Side-chain changes in a nanobody against UPF0102 protein OO016_04365

The target, from Flavobacteriaceae, is UPF0102 protein OO016_04365, or possibly one domain of it: MGDSYLLGKRGEDAAAKFLQEIGYEIIGRNYRYMKAEIDLIARKGDTLAIVEVKTRTGTPLEKVLDAIHRRKIERLLQAADHFIVSNQLQVNARFDIIWITRDRKGFKLDHIENAFYHF

The starting binder is a nanobody: QLQLVESGGGLVQPGGSLRLSCEASGFTISNKLMYWYRQAPGKQRELVAFIFSENLIFYADSVKGRFTISRDNAKNTVYLQMNSLRPEDTAIYYCAKPDDDDPLRPKYWGKGTPVTVSS

The predicted pose of the binder on its target:
């Protein structure tokens, strides 16, 4: 496994720990449906956070790759809907981004709630 | 080809209600991401609500609890029920459909339906 894979896995673990520390329960990880994968699904009260964990190693060029990823948002919506229905949840879904940046000092984590506007 | 036609706007007193309709033609709205936006005088258009499915609905914080988005697939129509209207809700309301290649970018807009909330 390359360094980008290990960084991605460590980033998801850090995001999960962060969410738990602020009161979320992690109820899904790497949830797959119809070729979509949701990184983390977390619940706090009536809120269901559908979380995309992004590991930043690059520059503004990653914005070009994010443009390609925007075509995946409908698939993520379908996967989130399927998760809610199949688990019979009564929740209000919210889409969050957790940005993980690694530098010599360790991980920096930015949690962006209700990030649909930032897509 | 693709058309979105809003209706139901008008003049209403604070605390009143209106139901906006957006009839789509040239495509089917079922299982598609559909938006309501509004534009107040001198301001940029802002997202009011979107619907992807009955389980995945978004509301802007300023309207949450007062507005309800829904759709009728048989009539190919999206609705916005607006209750407890305030003068700050005065705007032109637009129905929108996203770009097929970028679901976060509204591409097809209706002409808008004006809503005025005043004494």
């Amino acid at each position: 496994m390359g360094d980008s894979y290990l960084l991605g896995k460590r980033g998801e673990d850090a995001a999960a720990k962060f969410l738990q520390e602020i009161g979320y329960e992690i109820i899904g990880r790497n949830y797959r449906y119809m070729k979509a994968e949701i990184d983390l699904i977390a619940r706090k009260g009536d809120t269901l956070a559908i979380v995309e964990v992004k590991t930043r190693t690059g520059t503004p060029l990653e914005k070009v790759l994010d443009a390609i990823h925007r075509r995946k948002i409908e698939r993520l919506l379908q996967a989130a809907d399927h998760f809610i229905v199949s688990n019979q949840l009564q929740v209000n879904a919210r889409f969050d981004i957790i940005w993980i940046t690694r530098d010599r000092k360790g991980f920096k984590l930015d949690h962006i709630e209700n990030a649909f506007y930032h897509f | 080809q693709l058309q979105l036609v809003e209706s139901g706007g008008g003049l209403v007193q604070p605390g009143g209600s209106l139901r906006l309709s957006c009839e789509a033609s040239g495509f089917t709205i079922s299982n598609k991401l559909m938006y309501w936006y509004r534009q107040a005088p001198g301001k940029q258009r802002e997202l009011v609500a979107f619907i992807f499915s009955e389980n995945l609905i978004f509301y802007a914080d300023s309207v949450k609890g007062r507005f309800t988005i829904s759709r009728d697939n048989a009539k190919n129509t999206v609705y916005l029920q607006m209750n407890s209207l305030r003068p700050e809700d005065t705007a032109i309301y637009y129905c929108a459909k996203p770009d097929d290649d970028d679901p976060l970018r509204p591409k097809y807009w209706g002409k808008g339906t004006p809503v005025t909330v005043s004494s």

The site is mostly helical. The binder's CDR2 loop lies against target L77, D81 and I84, its CDR3 meets target R70, I73 and E74, and its framework touches target F116 and Y117. Numbering is sequential along each chain and follows no antibody scheme. All structures, and all verdicts on whether a change helps binding, are computed rather than measured. Each trial alters the template, meaning the best design so far, and is compared with it.

Trial 1. Binder F50 rests on target F116, while binder N55 hydrogen-bonds to target D81 and touches I84. What do F50L and N55R do?

Prediction: Together they stabilize the complex, and both enter the template. L50 still meets target F116. R55 forms a salt bridge with target D81 and lies along I84 and V85. A long, positive side chain plausibly suits an acid with nonpolar neighbours, though neither change is tested alone.

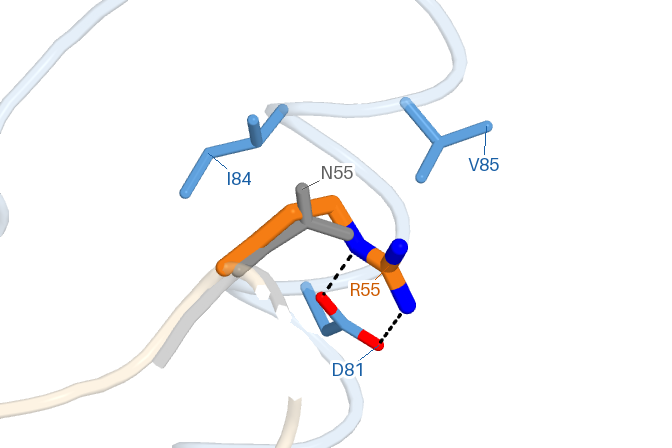
N55R beside target D81, I84 and V85, with the old side chain gray, the new one orange and target residues blue. In every panel, a dashed line is a polar contact in that particular model; the text follows the consensus of the predictions, so the two can differ.

Trial 2. Binder L56 contacts target L77, A80 and D81. Does L56I matter?

Prediction: It stabilizes the complex and is carried forward. I56 keeps target L77 and D81, and binder L33 gains contact with target F116. Branching nearer the backbone may fit this helix face better.

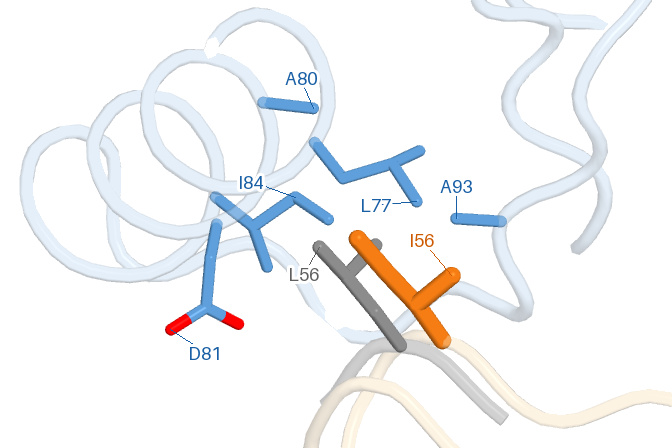
L56I near target L77, A80 and D81.

Trial 3. Binder I56 sits against target L77 and D81, and binder F58 against target N114 and Y117. What follows from I56R with F58V?

Prediction: The complex is greatly destabilized, and no reliable pose emerges. Arginine may be too long and polar for the space beside target L77, but losing the aromatic ring could contribute.

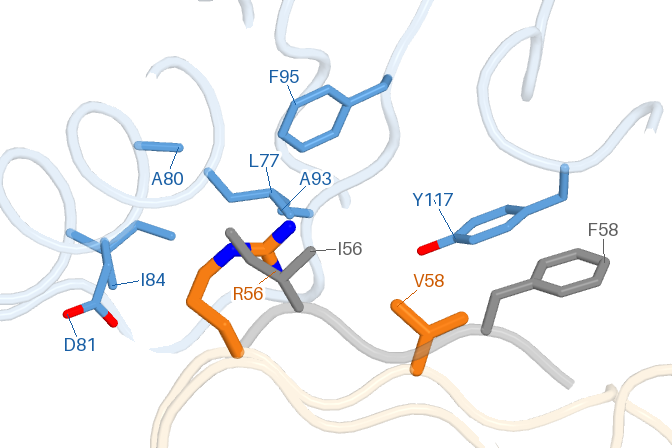
I56R and F58V near target L77, D81 and Y117.

Trial 4. In CDR3, L104 touches target R70, I73, F116 and F119. How does L104T fare?

Prediction: Stability is about the same, so the template stays. The smaller threonine retains only target I73 and F119, suggesting that the other contacts add little.

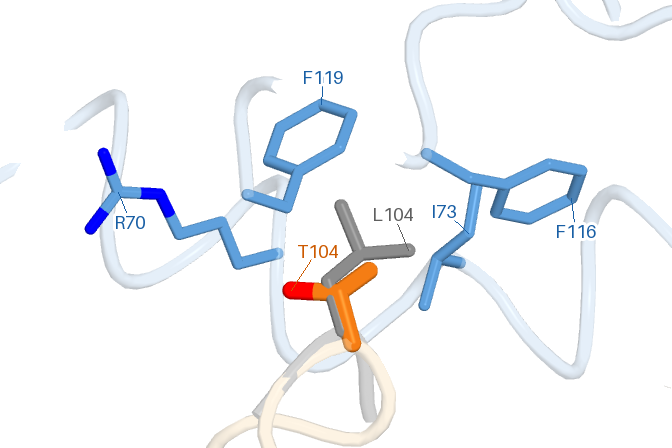
L104T among target R70, I73, F116 and F119.

Trial 5. Binder R55 pairs with target D81, lies along I84 and V85, and shares a backbone hydrogen bond with target A93. What does R55D do?

Prediction: It strongly destabilizes the complex, leaving the binder's placement uncertain. Repulsion between the new aspartate and target D81 is the likely cause.

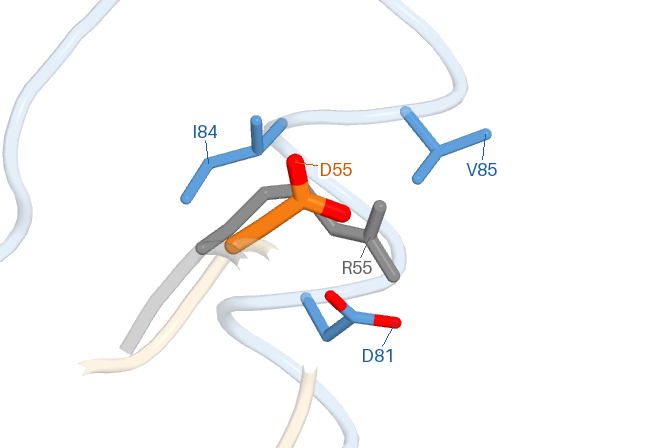
R55D beside target D81, I84 and V85.

Trial 6. Binder N31 grazes target E74 and Q78, and binder F58 leans on target N114 and Y117. What about N31G with F58N?

Prediction: The pair roughly preserves stability and is not kept. G31 grazes target E74, while N58 hydrogen-bonds to target N114 and still touches Y117. That bond may offset the missing ring and some packing lost elsewhere.

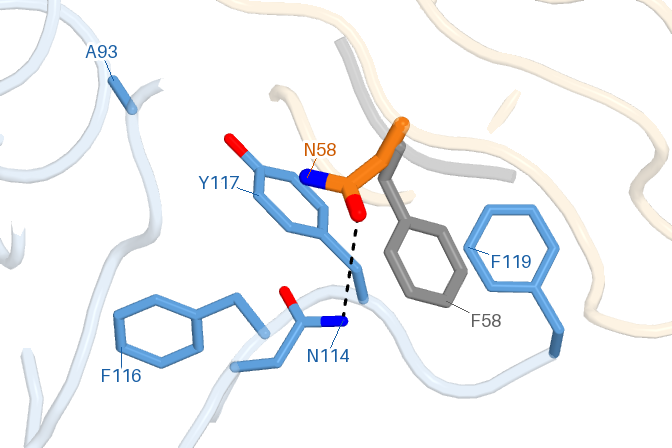
F58N near target N114, F116 and Y117.

Trial 7. In CDR1, L33 nestles among target E74, L77 and F116, while binder D100 just reaches target R71. What comes of L33W and D100H?

Prediction: They destabilize the complex severely. W33 keeps target L77 and F116 but loses its packing and backbone hydrogen bond to E74, and H100 has no lasting contact. Binder F52 also leaves target E74, so the bulky tryptophan may be holding the helix away.

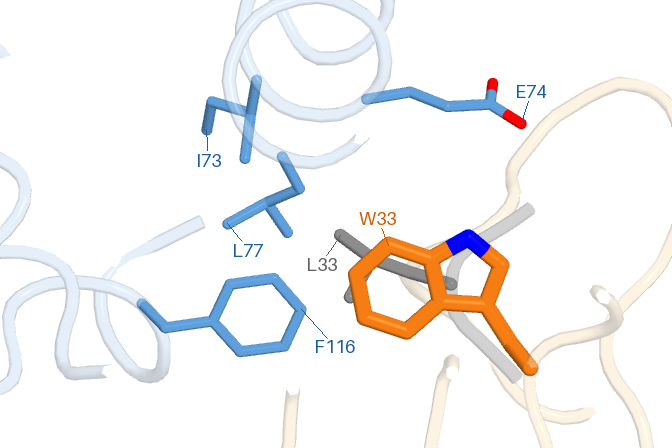
L33W among target I73, E74, L77 and F116.

Trial 8. Binder L33 contacts target E74, L77 and F116, and binder P103 contacts target R70, R71, I73 and E74. How do L33I and P103G fare?

Prediction: The complex is destabilized. I33 loses target F116, G103 makes only a backbone hydrogen bond with target R71, and binder D102 loses its salt bridge to target R70. Reduced packing or a looser loop could be responsible.

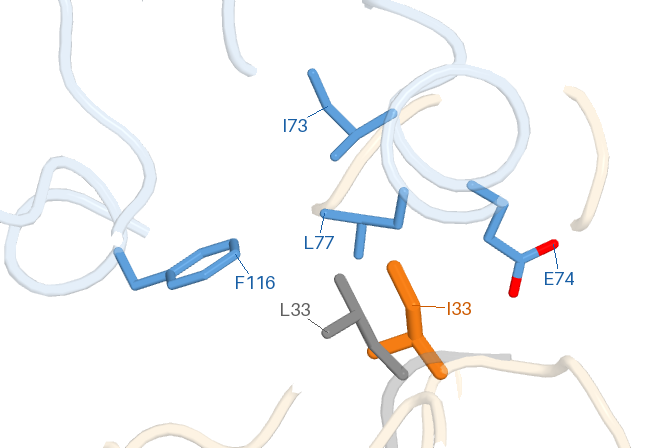
L33I among target I73, E74, L77 and F116.

Trial 9. Binder K32 forms a salt bridge with target E74, and binder I56 meets target L77 and D81. What happens with K32Y and I56R?

Prediction: They sharply destabilize the complex, with no dependable pose. Tyrosine cannot keep the salt bridge, but I56R is shared with trial 3, which makes it the stronger suspect.

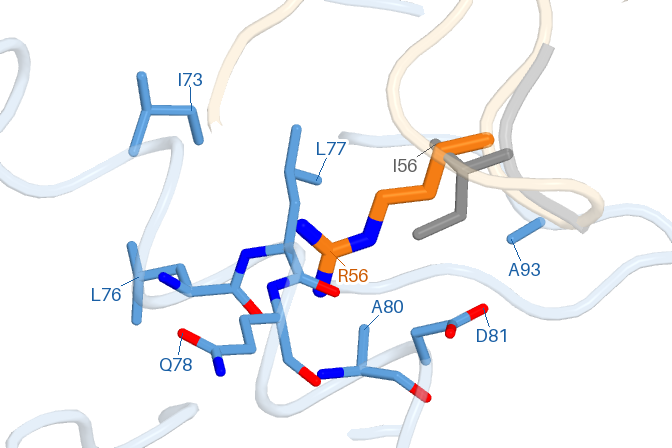
I56R, laid onto the earlier design's pose, near target L77, A80 and D81.

Trial 10. Binder F52 covers target E74, L77 and Q78, and binder L104 touches target R70, I73, F116 and F119. What if F52L and L104F are combined?

Prediction: The complex is heavily destabilized, and its arrangement is unresolved. Leucine may cover the helix poorly, or the new ring at 104 may crowd its neighbours.

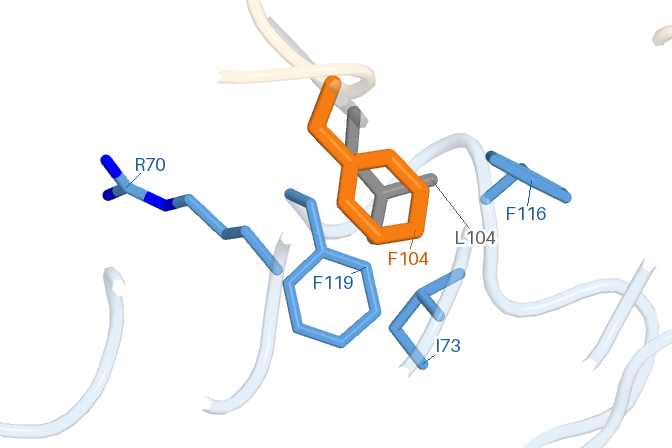
L104F among target R70, I73, F116 and F119.

Trial 11. With binder F52 on target E74, L77 and Q78, and binder D101 on target R71, what do F52I and D101Q do?

Prediction: They greatly destabilize the complex, and no trustworthy pose results. Together with trial 10, this suggests that position 52 needs its flat ring, although neither trial isolates it.

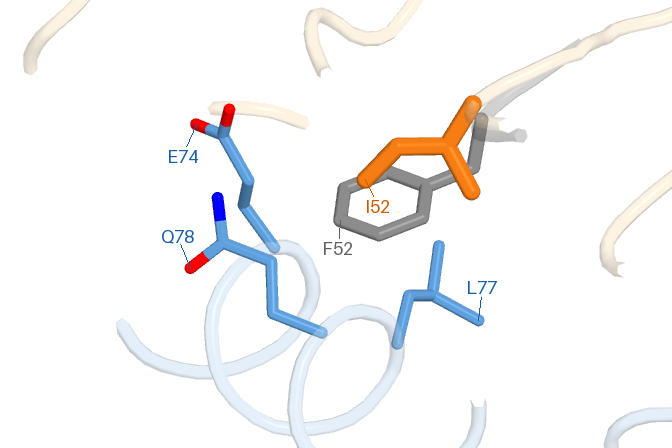
F52I beside target E74, L77 and Q78.

Trial 12. F52Y adds a hydroxyl to that ring over target E74, L77 and Q78. What is the effect?

Prediction: The change destabilizes the complex. Y52 holds target L77 and Q78 but loses E74, and binder L33 loses target F116. The hydroxyl may shift the ring enough to disturb nearby packing.

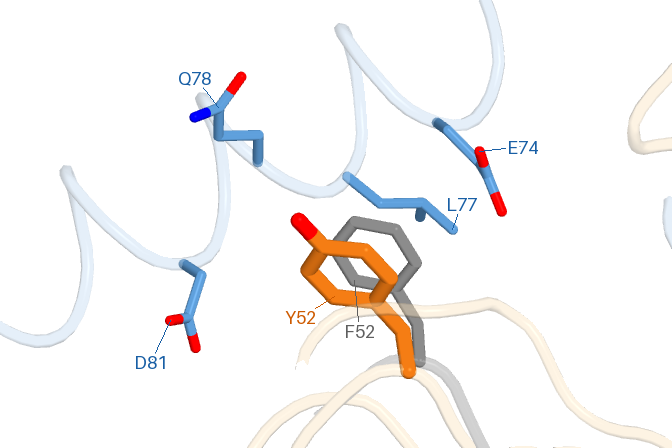
F52Y near target E74, L77, Q78 and D81.

Trial 13. Binder F58 meets target N114 and Y117, and binder L104 meets target R70, I73, F116 and F119. How do F58N and L104P compare?

Prediction: Stability hardly moves, and the template stands. N58 only brushes target R94 and N114, while P104 keeps target I73, F116 and F119. Both positions appear tolerant in this template.

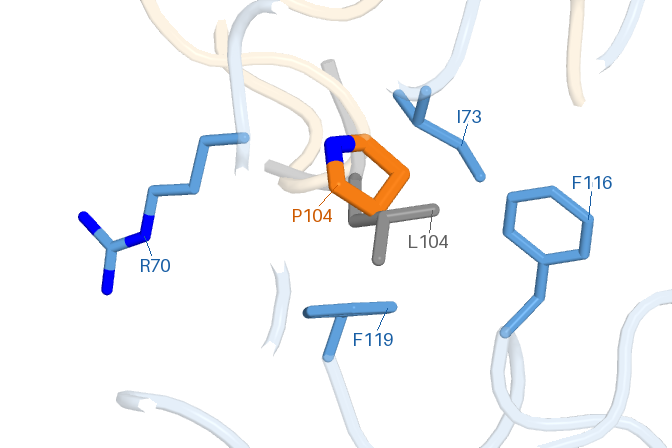
L104P among target R70, I73, F116 and F119.

Trial 14. In CDR1, S30 makes no persistent target contact. What does S30I bring?

Prediction: The change is essentially neutral and is left out. I30 also finds no steady partner, probably because it lies outside the interface.

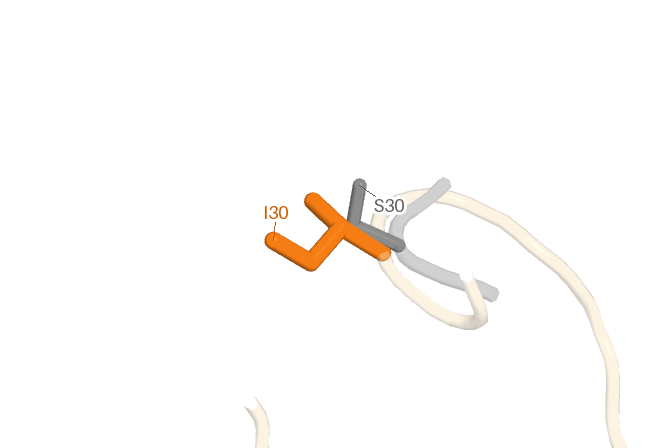
S30I, with no target residue close enough to draw.

Trial 15. Binder I57 skims target A93, and binder L104 rests on target R70, I73, F116 and F119. What about I57T with L104R?

Prediction: The complex is about as stable as before, and neither change is kept. T57 hydrogen-bonds to target N92, and R104 trades its packing for a salt bridge with target D66. Polar gains may balance packing lost here and elsewhere.

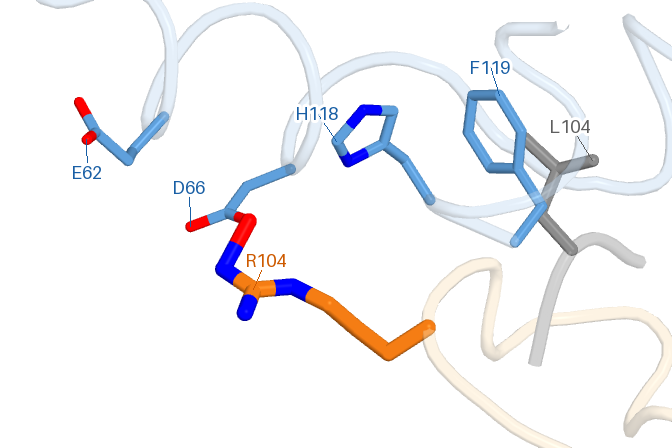
L104R near target E62, D66, H118 and F119, with the old binder laid onto the new pose.

Trial 16. In CDR3, D102 lies against target R70 in a salt bridge, while binder P106 has no regular target contact. What do D102G and P106K do?

Prediction: The pair stabilizes the complex and joins the template. The G102 backbone hydrogen-bonds to target H69, and binder R105 gains a salt bridge with target E62. K106 has no steady partner, and binder P103 loses most of its packing. Adding glycine and removing proline may let the loop settle differently, but the credit cannot be divided.

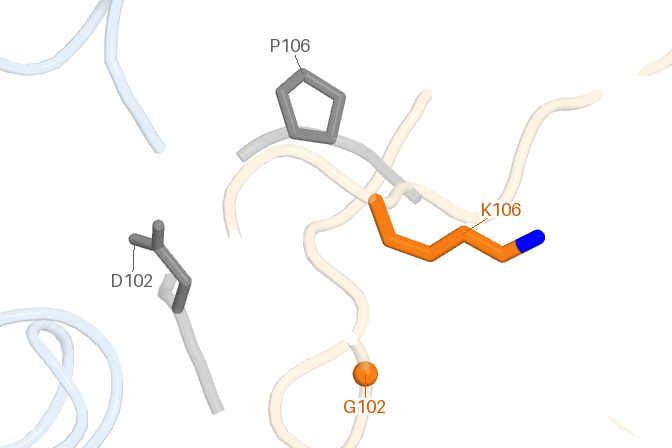
D102G and P106K, with the old binder laid onto the new pose and no target residue close enough to draw.

Trial 17. Binder K32 pairs with target E74, and binder P103 now only brushes target H69 and R70. What follows from K32R and P103I?

Prediction: Stability is little altered, so the template holds. R32 loses the salt bridge and sits near the positive target R70, while I103 packs against target D66 and A67. These effects may cancel.

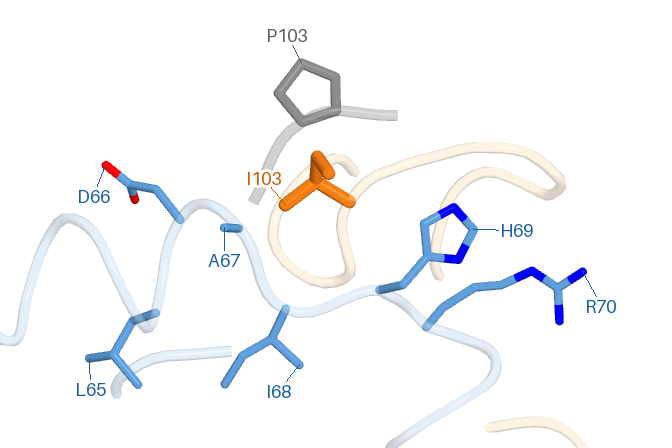
P103I near target D66, A67, H69 and R70.

Trial 18. The backbone of binder I57 hydrogen-bonds to target N92, and binder L104 now touches target L65, H69 and F119. How do I57R and L104P fare?

Prediction: They destabilize the complex. R57 merely skims target A93, P104 meets target D66, and binder G102 loses its bond to target H69. Proline, tolerated in trial 13, may suit the rearranged loop less well, or losing the bond to target N92 may matter.

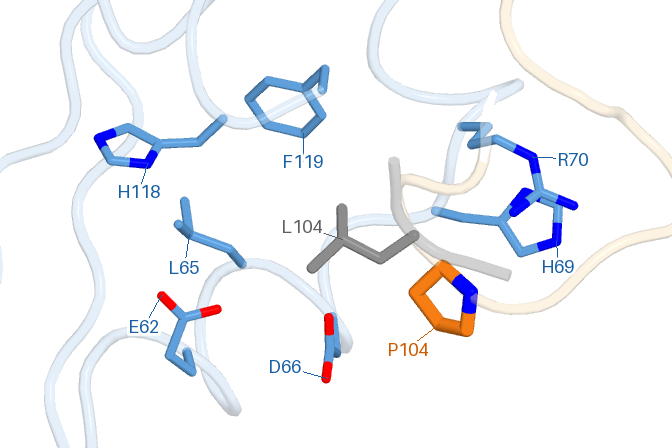
L104P near target L65, D66, H69 and F119.

Trial 19. In the binder's framework, L50 rests on target F116. What does L50Y do?

Prediction: The complex is destabilized. Y50 keeps target F116 and adds a hydrogen bond to N114, but binder G102 loses target H69, and binder K32 approaches the like-charged target R70. The larger side chain may shift the binder, at a cost that a new salt bridge from binder D100 to target R70 does not repay.

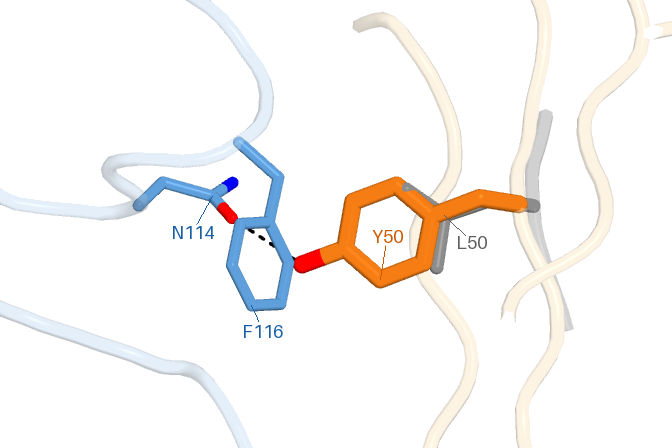
L50Y beside target N114 and F116.

The best design comes from trial 16 and carries F50L, N55R, L56I, D102G and P106K. Together they are predicted to stabilize the complex greatly relative to the start, with a confidently modelled interface. Its sequence is: QLQLVESGGGLVQPGGSLRLSCEASGFTISNKLMYWYRQAPGKQRELVALIFSERIIFYADSVKGRFTISRDNAKNTVYLQMNSLRPEDTAIYYCAKPDDDGPLRKKYWGKGTPVTVSS

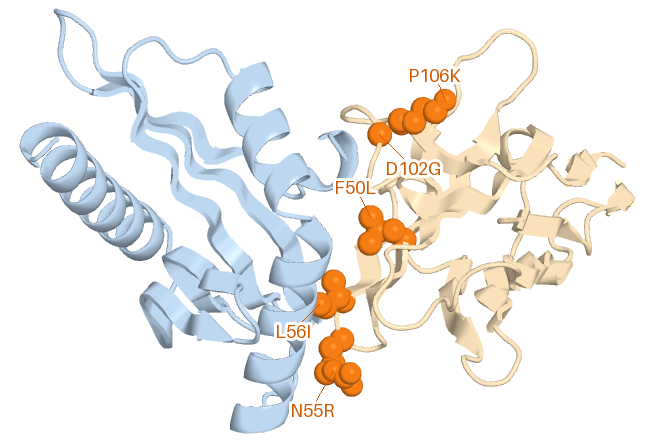
The final complex, with the target pale blue, the binder pale orange and side chains that differ from the start as orange spheres.

The predictions favor a closely fitted nonpolar cluster around target L77: leucine at binder position 33, phenylalanine at 52 and isoleucine at 56. Beside it, they favor arginine at 55 facing target D81, and leucine over tyrosine at 50 against target F116. CDR3 does best with G102 and K106 together, where the loop reaches target H69 and E62. Binder positions 30, 31 and 58 appear permissive, as does 104 before the loop changes.

The predictions argue against an acid at binder position 55 and tyrosine at 52. Less certainly, because these changes come in pairs, they also argue against arginine at 56, tryptophan at 33 and removing the ring at 52.